The target is a DUF305 domain-containing protein from Micromonospora, possibly just one domain of it.

Target sequence: MIGGLDRVFLHAMTAHQERTLAIVRVAPQRIRQPGLRTLVAAVEATETDEVAQAREWLRAAGPDPGGHRHEHPDPSGAPDPVSRLRDTPAAGYDAVLVAVLVAQQRQAAELARAHLALAASPAVRDLARRIDESRTAQIRLLSALPVARVAP

The site is mostly helical, with nonpolar patches bordered by polar and charged side chains. The binder is a 70-residue minibinder that meets it with its second and third helices.

Starting binder: MSVEELIDELEYLREVFARYDDPELAEAALPVIDLMLSEARRNPGAVEIWRREARRLFRVVVREAARRRR

The predicted pose of the binder on its target:
Amino acid sequence: MIGGLDRVFLHAMTAHQERTLAIVRVAPQRIRQPGLRTLVAAVEATETDEVAQAREWLRAAGPDPGGHRHEHPDPSGAPDPVSRLRDTPAAGYDAVLVAVLVAQQRQAAELARAHLALAASPAVRDLARRIDESRTAQIRLLSALPVARVAP
Amino acid sequence: MSVEELIDELEYLREVFARYDDPELAEAALPVIDLMLSEARRNPGAVEIWRREARRLFRVVVREAARRRR
């Protein structure tokens, strides 16, 4: 049984994950570095599974009781990451993609970490812990790629 | 599981992929296995996290290699 703060977290995290998925579904065609291609595919698989689980929990819990619905955040003034990637020349593509994904994964890890102390459902707390851990690992792997070292 | 056991398993998998007669699979796997070996040695206290990440990546490697061959 998920609590009200669990619902808020699941809506916010799913919205964030959907933005990450939009990036990783268009990105692979232009990736040059095989390690990056594999890590991007892992991000896609992981976040697809997580969104599916969160959606099932929200569906099973029924409609949000008054006032718990969330608008998906829209970063004001930030360039759209998909457009930024589209406009990046081939030579810089992998580096920009790493920078974009590290930012996405850092934000996801921060959101998940903040929810660890607030979660009412043990299952939702476990998902938040796994998101924090996986994103932290992904950031380390992405940042260790050679292309990350030349990115500004 | 200890970090030494994880490293041994990753080194074994690295050898398997390096010698397997499937260059698409090797190209997908080897760079990531090398990154994971480096990070696991640097951060030995996070063994369960690295084991979970390795399992996810192994599944993805097989899927991506199969996709690219078709």
């Amino acid at each position: 049984m998920i609590g009200g703060l669990d619902r808020v977290f699941l809506h916010a995290m799913t919205a964030h994950q959907e933005r990450t998925l939009a990036i990783v579904r268009v990105a692979p065609q232009r990736i040059r570095q095989p390690g990056l291609r594999t890590l991007v595919a892992a991000v896609e698989a992981t976040e697809t599974d997580e969104v599916a689980q969160a959606r099932e929990w929200l569906r099973a819990a029924g409609p949000d009781p008054g006032g718990h619905r969330h608008e998906h955040p829209d970063p004001s003034g930030a360039p759209d990451p998909v457009s930024r990637l589209r406009d990046t020349p081939a030579a810089g593509y992998d580096a920009v993609l790493v920078a974009v994904l590290v930012a996405q994964q850092r934000q996801a890890a921060e959101l998940a970490r903040a929810h660890l102390a607030l979660a009412a459902s043990p299952a939702v707390r476990d998902l938040a812990r796994r998101i924090d851990e996986s994103r932290t690992a992904q950031i380390r792997l992405l940042s260790a790629l050679p292309v990350a070292r030349v990115a500004p | 599981m200890s970090v030494e056991e994880l490293i041994d398993e990753l080194e074994y998998l690295r050898e398997v992929f390096a010698r397997y007669d499937d260059p698409e699979l090797a190209e997908a796997a080897l760079p990531v296995i090398d990154l994971m070996l480096s990070e696991a040695r640097r951060n030995p206290g996070a063994v369960e996290i690295w084991r979970r990440e390795a399992r996810r990546l192994f599944r993805v490697v097989v899927r991506e290699a199969a996709r690219r061959r078709r």

All structures and outcomes here are computed, with each effect inferred by comparing predicted interfaces, so nothing has been measured.

## Variant 1: N43H, E53I

Predicted affinity after N43H and E53I drops sharply. In the starting binder, loop residue N43 grazes target R140, while E53 on helix 3 brushes target S134, A137 and Q138. The variant cannot be placed reliably, and neither change can be blamed alone.

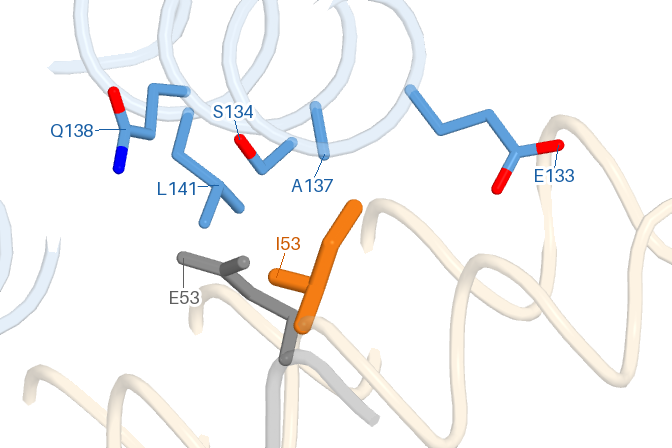
E53I overlaid on the earlier pose near target S134, A137 and Q138, with the old side chain gray, the new one orange and target residues blue. In every panel, a dashed line is a polar contact in that particular model; the text follows the consensus of the predictions, so the two can differ.

## Variant 2: W50Y

I'd call W50Y a loser for predicted binding. The binder's W50, on helix 3, lies against target A137, R140 and L141. With tyrosine the pose becomes uncertain, perhaps because the smaller, more polar ring covers that patch less well.

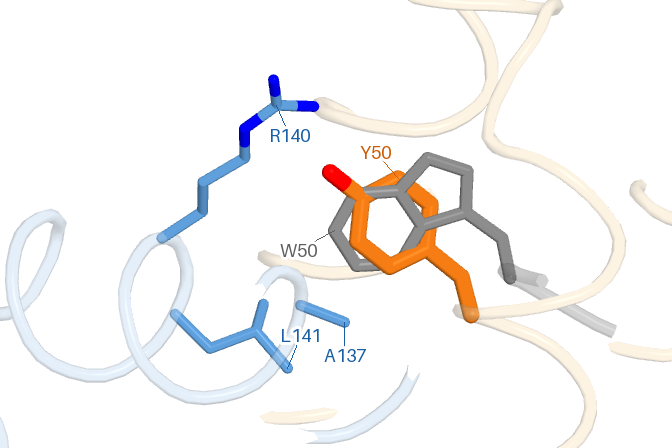
W50Y beside target A137, R140 and L141.

## Variant 3: N43H, I49T

With N43H and I49T included, the binder is expected to outbind the starting design. H43 rests against target R140, which asparagine only grazed. On helix 3, T49 keeps isoleucine's contact with target E133 and offers that acid a more polar neighbor. Either could help, and both carry forward.

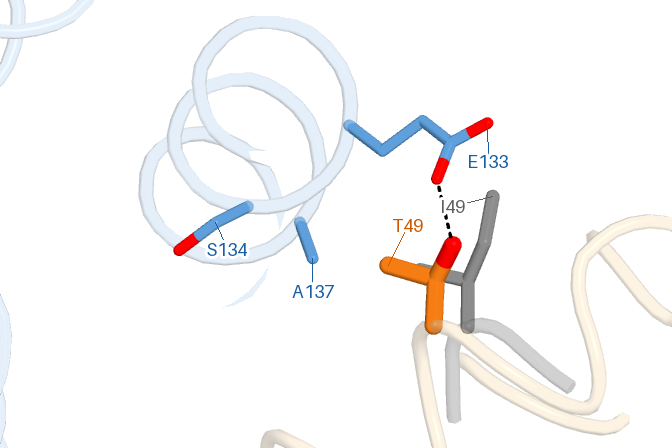
I49T beside target E133, S134 and A137.

## Variant 4: E53P, L57K

The E53P, L57K variant is predicted to bind far worse, with no dependable pose. In the best design so far, E53 hydrogen-bonds to target S134 and touches A137, while binder L57 sits against target L39 and A42. Proline could disrupt helix 3, and lysine brings charge to a greasy contact.

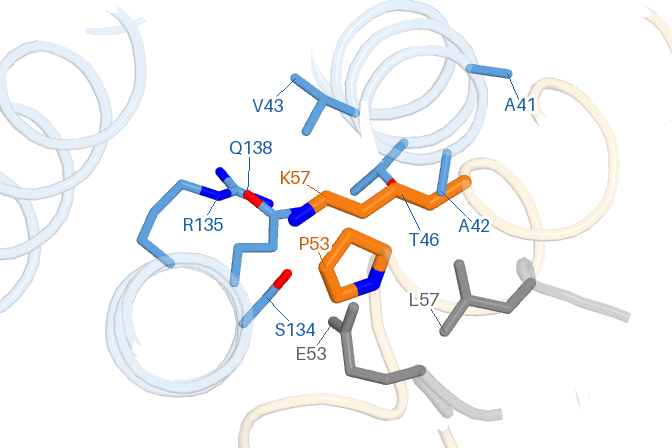
E53P and L57K overlaid on the earlier pose near target A42, T46 and S134.

## Variant 5: T49Y, E53F

Modelled affinity after T49Y and E53F falls steeply, and the binder's placement is unclear. Two rings may crowd the surface around target E133 and S134, and phenylalanine cannot make E53's hydrogen bond.

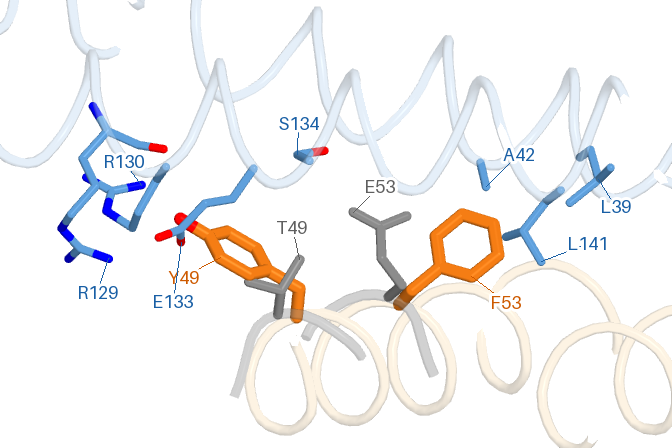
T49Y and E53F overlaid on the earlier pose near target R130, E133 and S134.

## Variant 6: E39D

I'd call E39D a heavy loser for predicted binding. Binder E39, on helix 2, leans on target L141, and with aspartate no convincing pose emerges. The charge is unchanged, so I suspect shorter reach or aspartate's poorer fit in a helix.

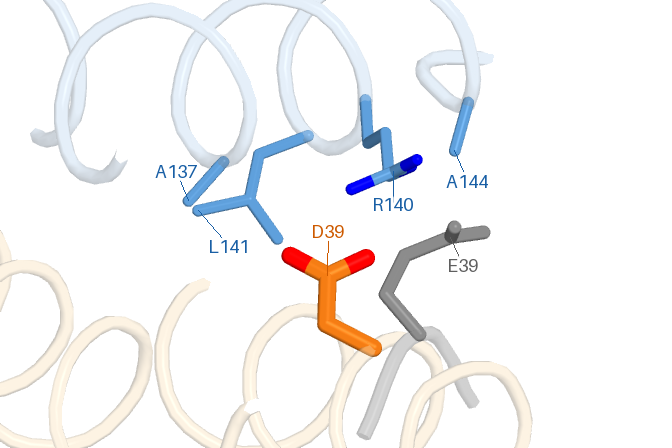
E39D overlaid on the earlier pose near target R140 and L141.

## Variant 7: V32M, E39D, R56Q

With V32M, E39D and R56Q, the binder is expected to fall far behind the best design so far. Beforehand, V32 on helix 2 nestles against target G35, T38 and L39, and R56 on helix 3 forms a salt bridge with target D49. The new pose is unreliable, but E39D does that alone, so we learn little about its companions.

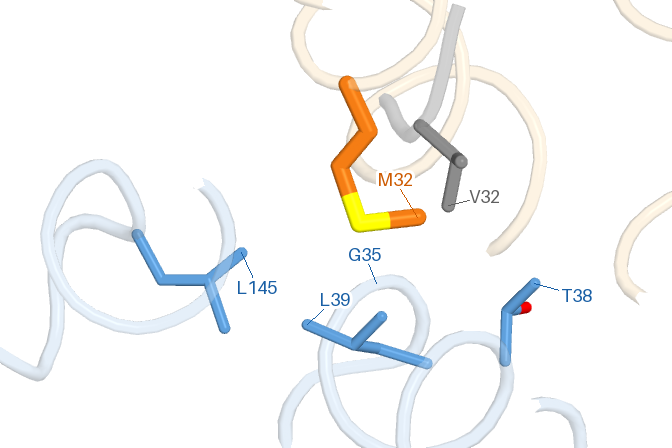
V32M beside target G35, T38 and L39.

## Variant 8: E53R

The E53R variant is predicted to bind much worse and has no trustworthy pose. This change reverses the charge and adds length beside target S134 and A137. Arginine probably cannot replace glutamate as a hydrogen-bond acceptor for the serine.

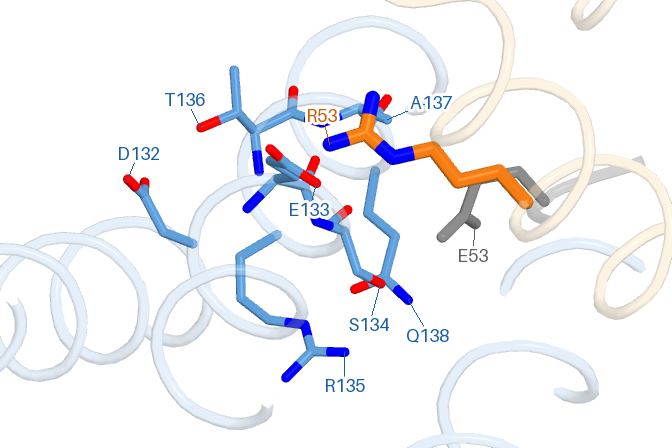
E53R overlaid on the earlier pose near target E133, S134 and A137.

## Variant 9: L35I, E39D, T49R

Computed affinity after L35I, E39D and T49R is greatly reduced, and the pose is unresolved. Binder L35, on helix 2, normally meets target A144 and L145, and isoleucine reshapes that side chain. Arginine might pair with target E133, but E39D again obscures the other changes.

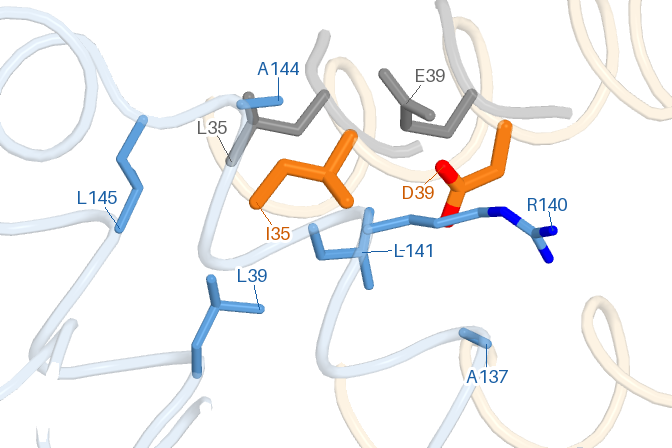
L35I and E39D overlaid on the earlier pose near target L141, A144 and L145.

## Variant 10: A28G, E39Q

I'd call A28G with E39Q a winner for predicted binding. On helix 2, G28 keeps alanine's backbone hydrogen bond to target T38, while Q39 shifts its contact from target L141 to R140. Glutamine keeps the length that aspartate lacks, suggesting reach matters more than charge here. Both changes carry forward, with credit undivided.

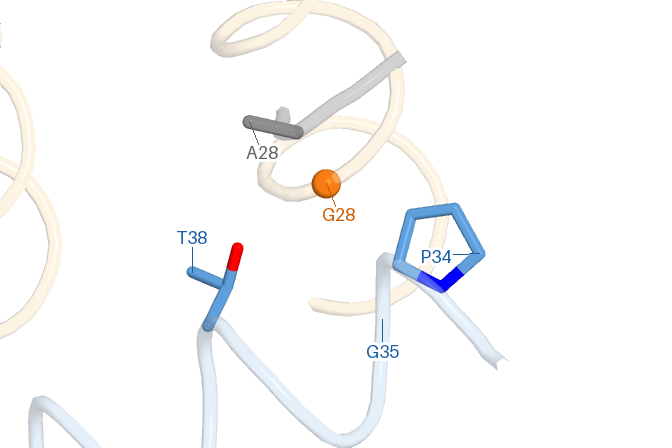
A28G beside target P34, G35 and T38.

## Variant 11: G28I, E53V, R56H

With G28I, E53V and R56H, the binder is expected to badly underperform the best design so far, and its placement is doubtful. Isoleucine adds bulk near target T38, and valine cannot hydrogen-bond to target S134. Histidine may not reach target T46 and D49 as R56 does. Any of these could contribute.

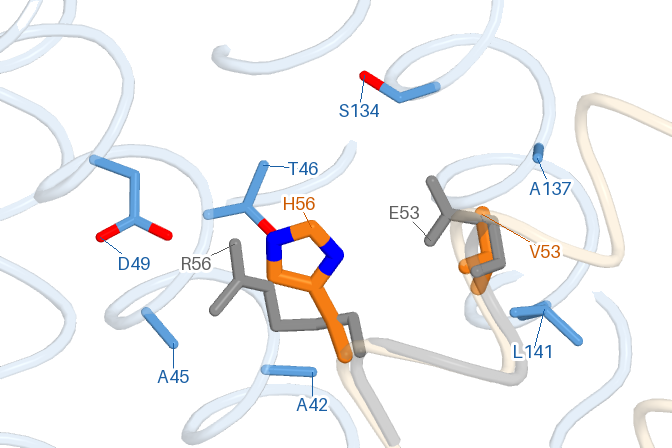
R56H and E53V overlaid on the earlier pose near target T46, D49 and S134.

## Variant 12: R56Q

The R56Q variant is predicted to bind better, and the change is kept. Arginine lies along target A42, A45 and T46, hydrogen-bonding to T46 and forming a salt bridge with D49. Glutamine still touches T46 and hydrogen-bonds to both T46 and D49. A shorter, neutral side chain apparently suits this spot, a benefit hidden in variant 7.

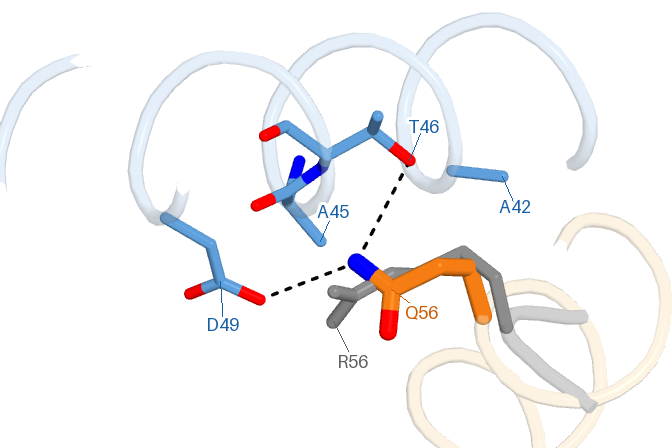
R56Q beside target A42, A45, T46 and D49.

## Variant 13: D21P

Predicted affinity after D21P is essentially unchanged. Neither residue at this binder loop position makes lasting contact with the target. A salt bridge appears elsewhere, between binder R63 and target E44, without evident benefit. D21 stays.

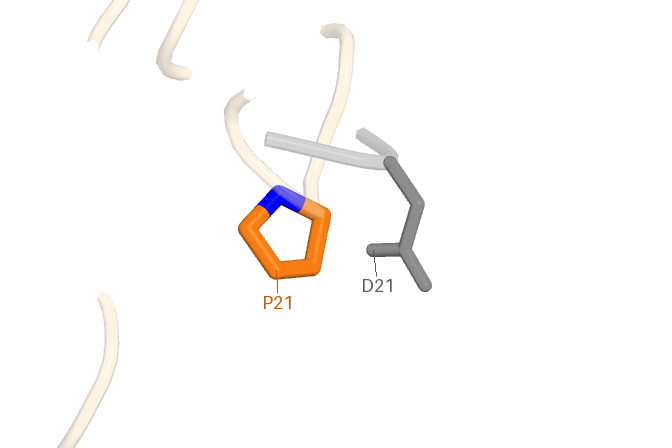
D21P, with no target residue close enough to draw.

## Variant 14: P31T, A46K, R52F

I'd call P31T, A46K and R52F a winning set for predicted binding, and all three carry forward. On helix 3, R52 touches target R130 and forms a salt bridge with E133, but sits near the like-charged R129. F52 instead lies against target T46, R130 and S134, plausibly relieving repulsion. On helix 2, T31 gains contact with target G35, while loop residue K46, like the alanine before it, makes no steady contact.

Elsewhere, binder E24 picks up target P34 and a salt bridge with R37, while the hydrogen bonds from binder G28 to target T38 and binder Q56 to target T46 disappear. No single change can claim the gain.

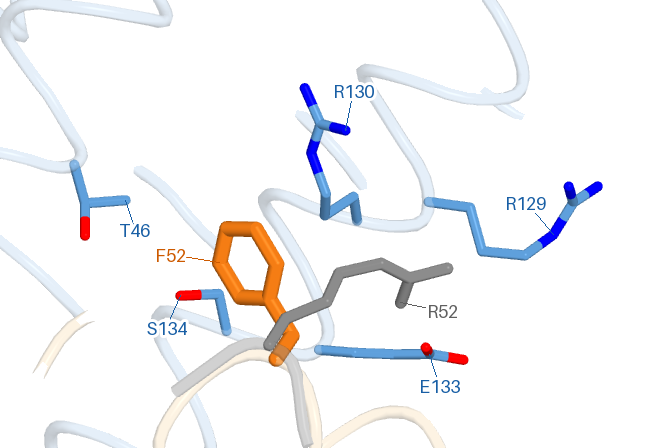
R52F beside target T46, R129, R130, E133 and S134.

## Variant 15: R51H

With R51H, the binder is expected to track the best design so far closely. Neither side chain at this helix 3 position engages the target consistently, which likely explains the indifference. R51 stays.

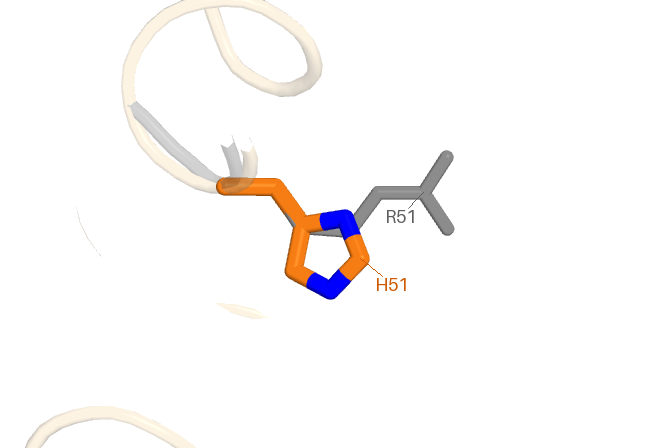
R51H, with no target residue near enough to show.

## Variant 16: T31E

The T31E variant is predicted to bind about as well. Glutamate keeps threonine's contact with target G35 and adds a hydrogen bond to its backbone, so the contacts don't explain the flat result. T31 stays.

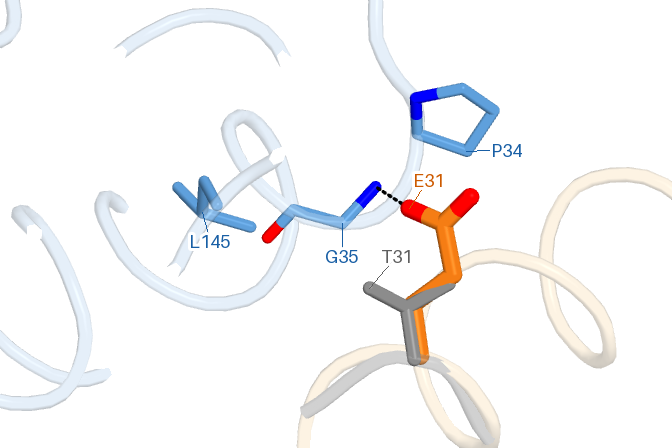
T31E beside target P34, G35 and L145.

## What this target wants

The best design overall is variant 14, carrying A28G, P31T, E39Q, N43H, A46K, I49T, R52F and R56Q. It has a confidently modelled interface and is predicted to bind far better than the start.

Final binder: MSVEELIDELEYLREVFARYDDPELAEGALTVIDLMLSQARRHPGKVETWRFEARQLFRVVVREAARRRR

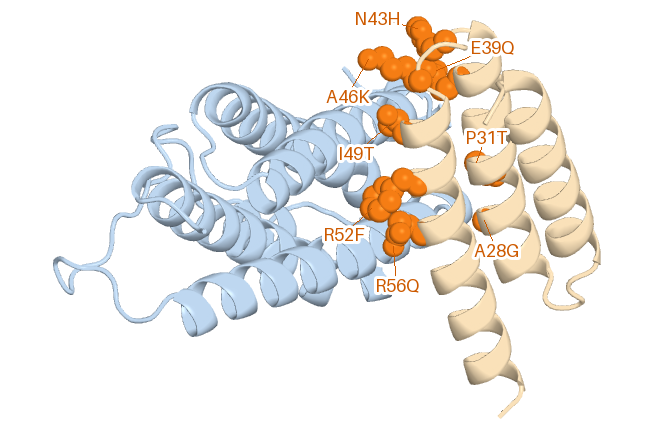
The final complex, with the target pale blue, the binder pale orange and side chains that differ from the start as orange spheres.

The predictions favor a nonpolar core, with binder W50 against target A137 and L141. Binder V32, L35, M36 and V60 cover target L39, L145, L141 and A42 respectively, though none was tested alone.

Around that core, they favor polar partners: binder E53 hydrogen-bonding to target S134, T49 to target E133, and H43 to target R140, with Q39 alongside. Binder E24 and R59 form salt bridges with target R37 and D49. Glutamine is preferred over arginine at binder position 56, and phenylalanine at 52 belongs to a favored combination.

The changes to avoid are shrinking W50 to tyrosine, shortening position 39 to aspartate, and replacing E53. Every variant lacking that glutamate is predicted to bind far worse, although only arginine was tried alone.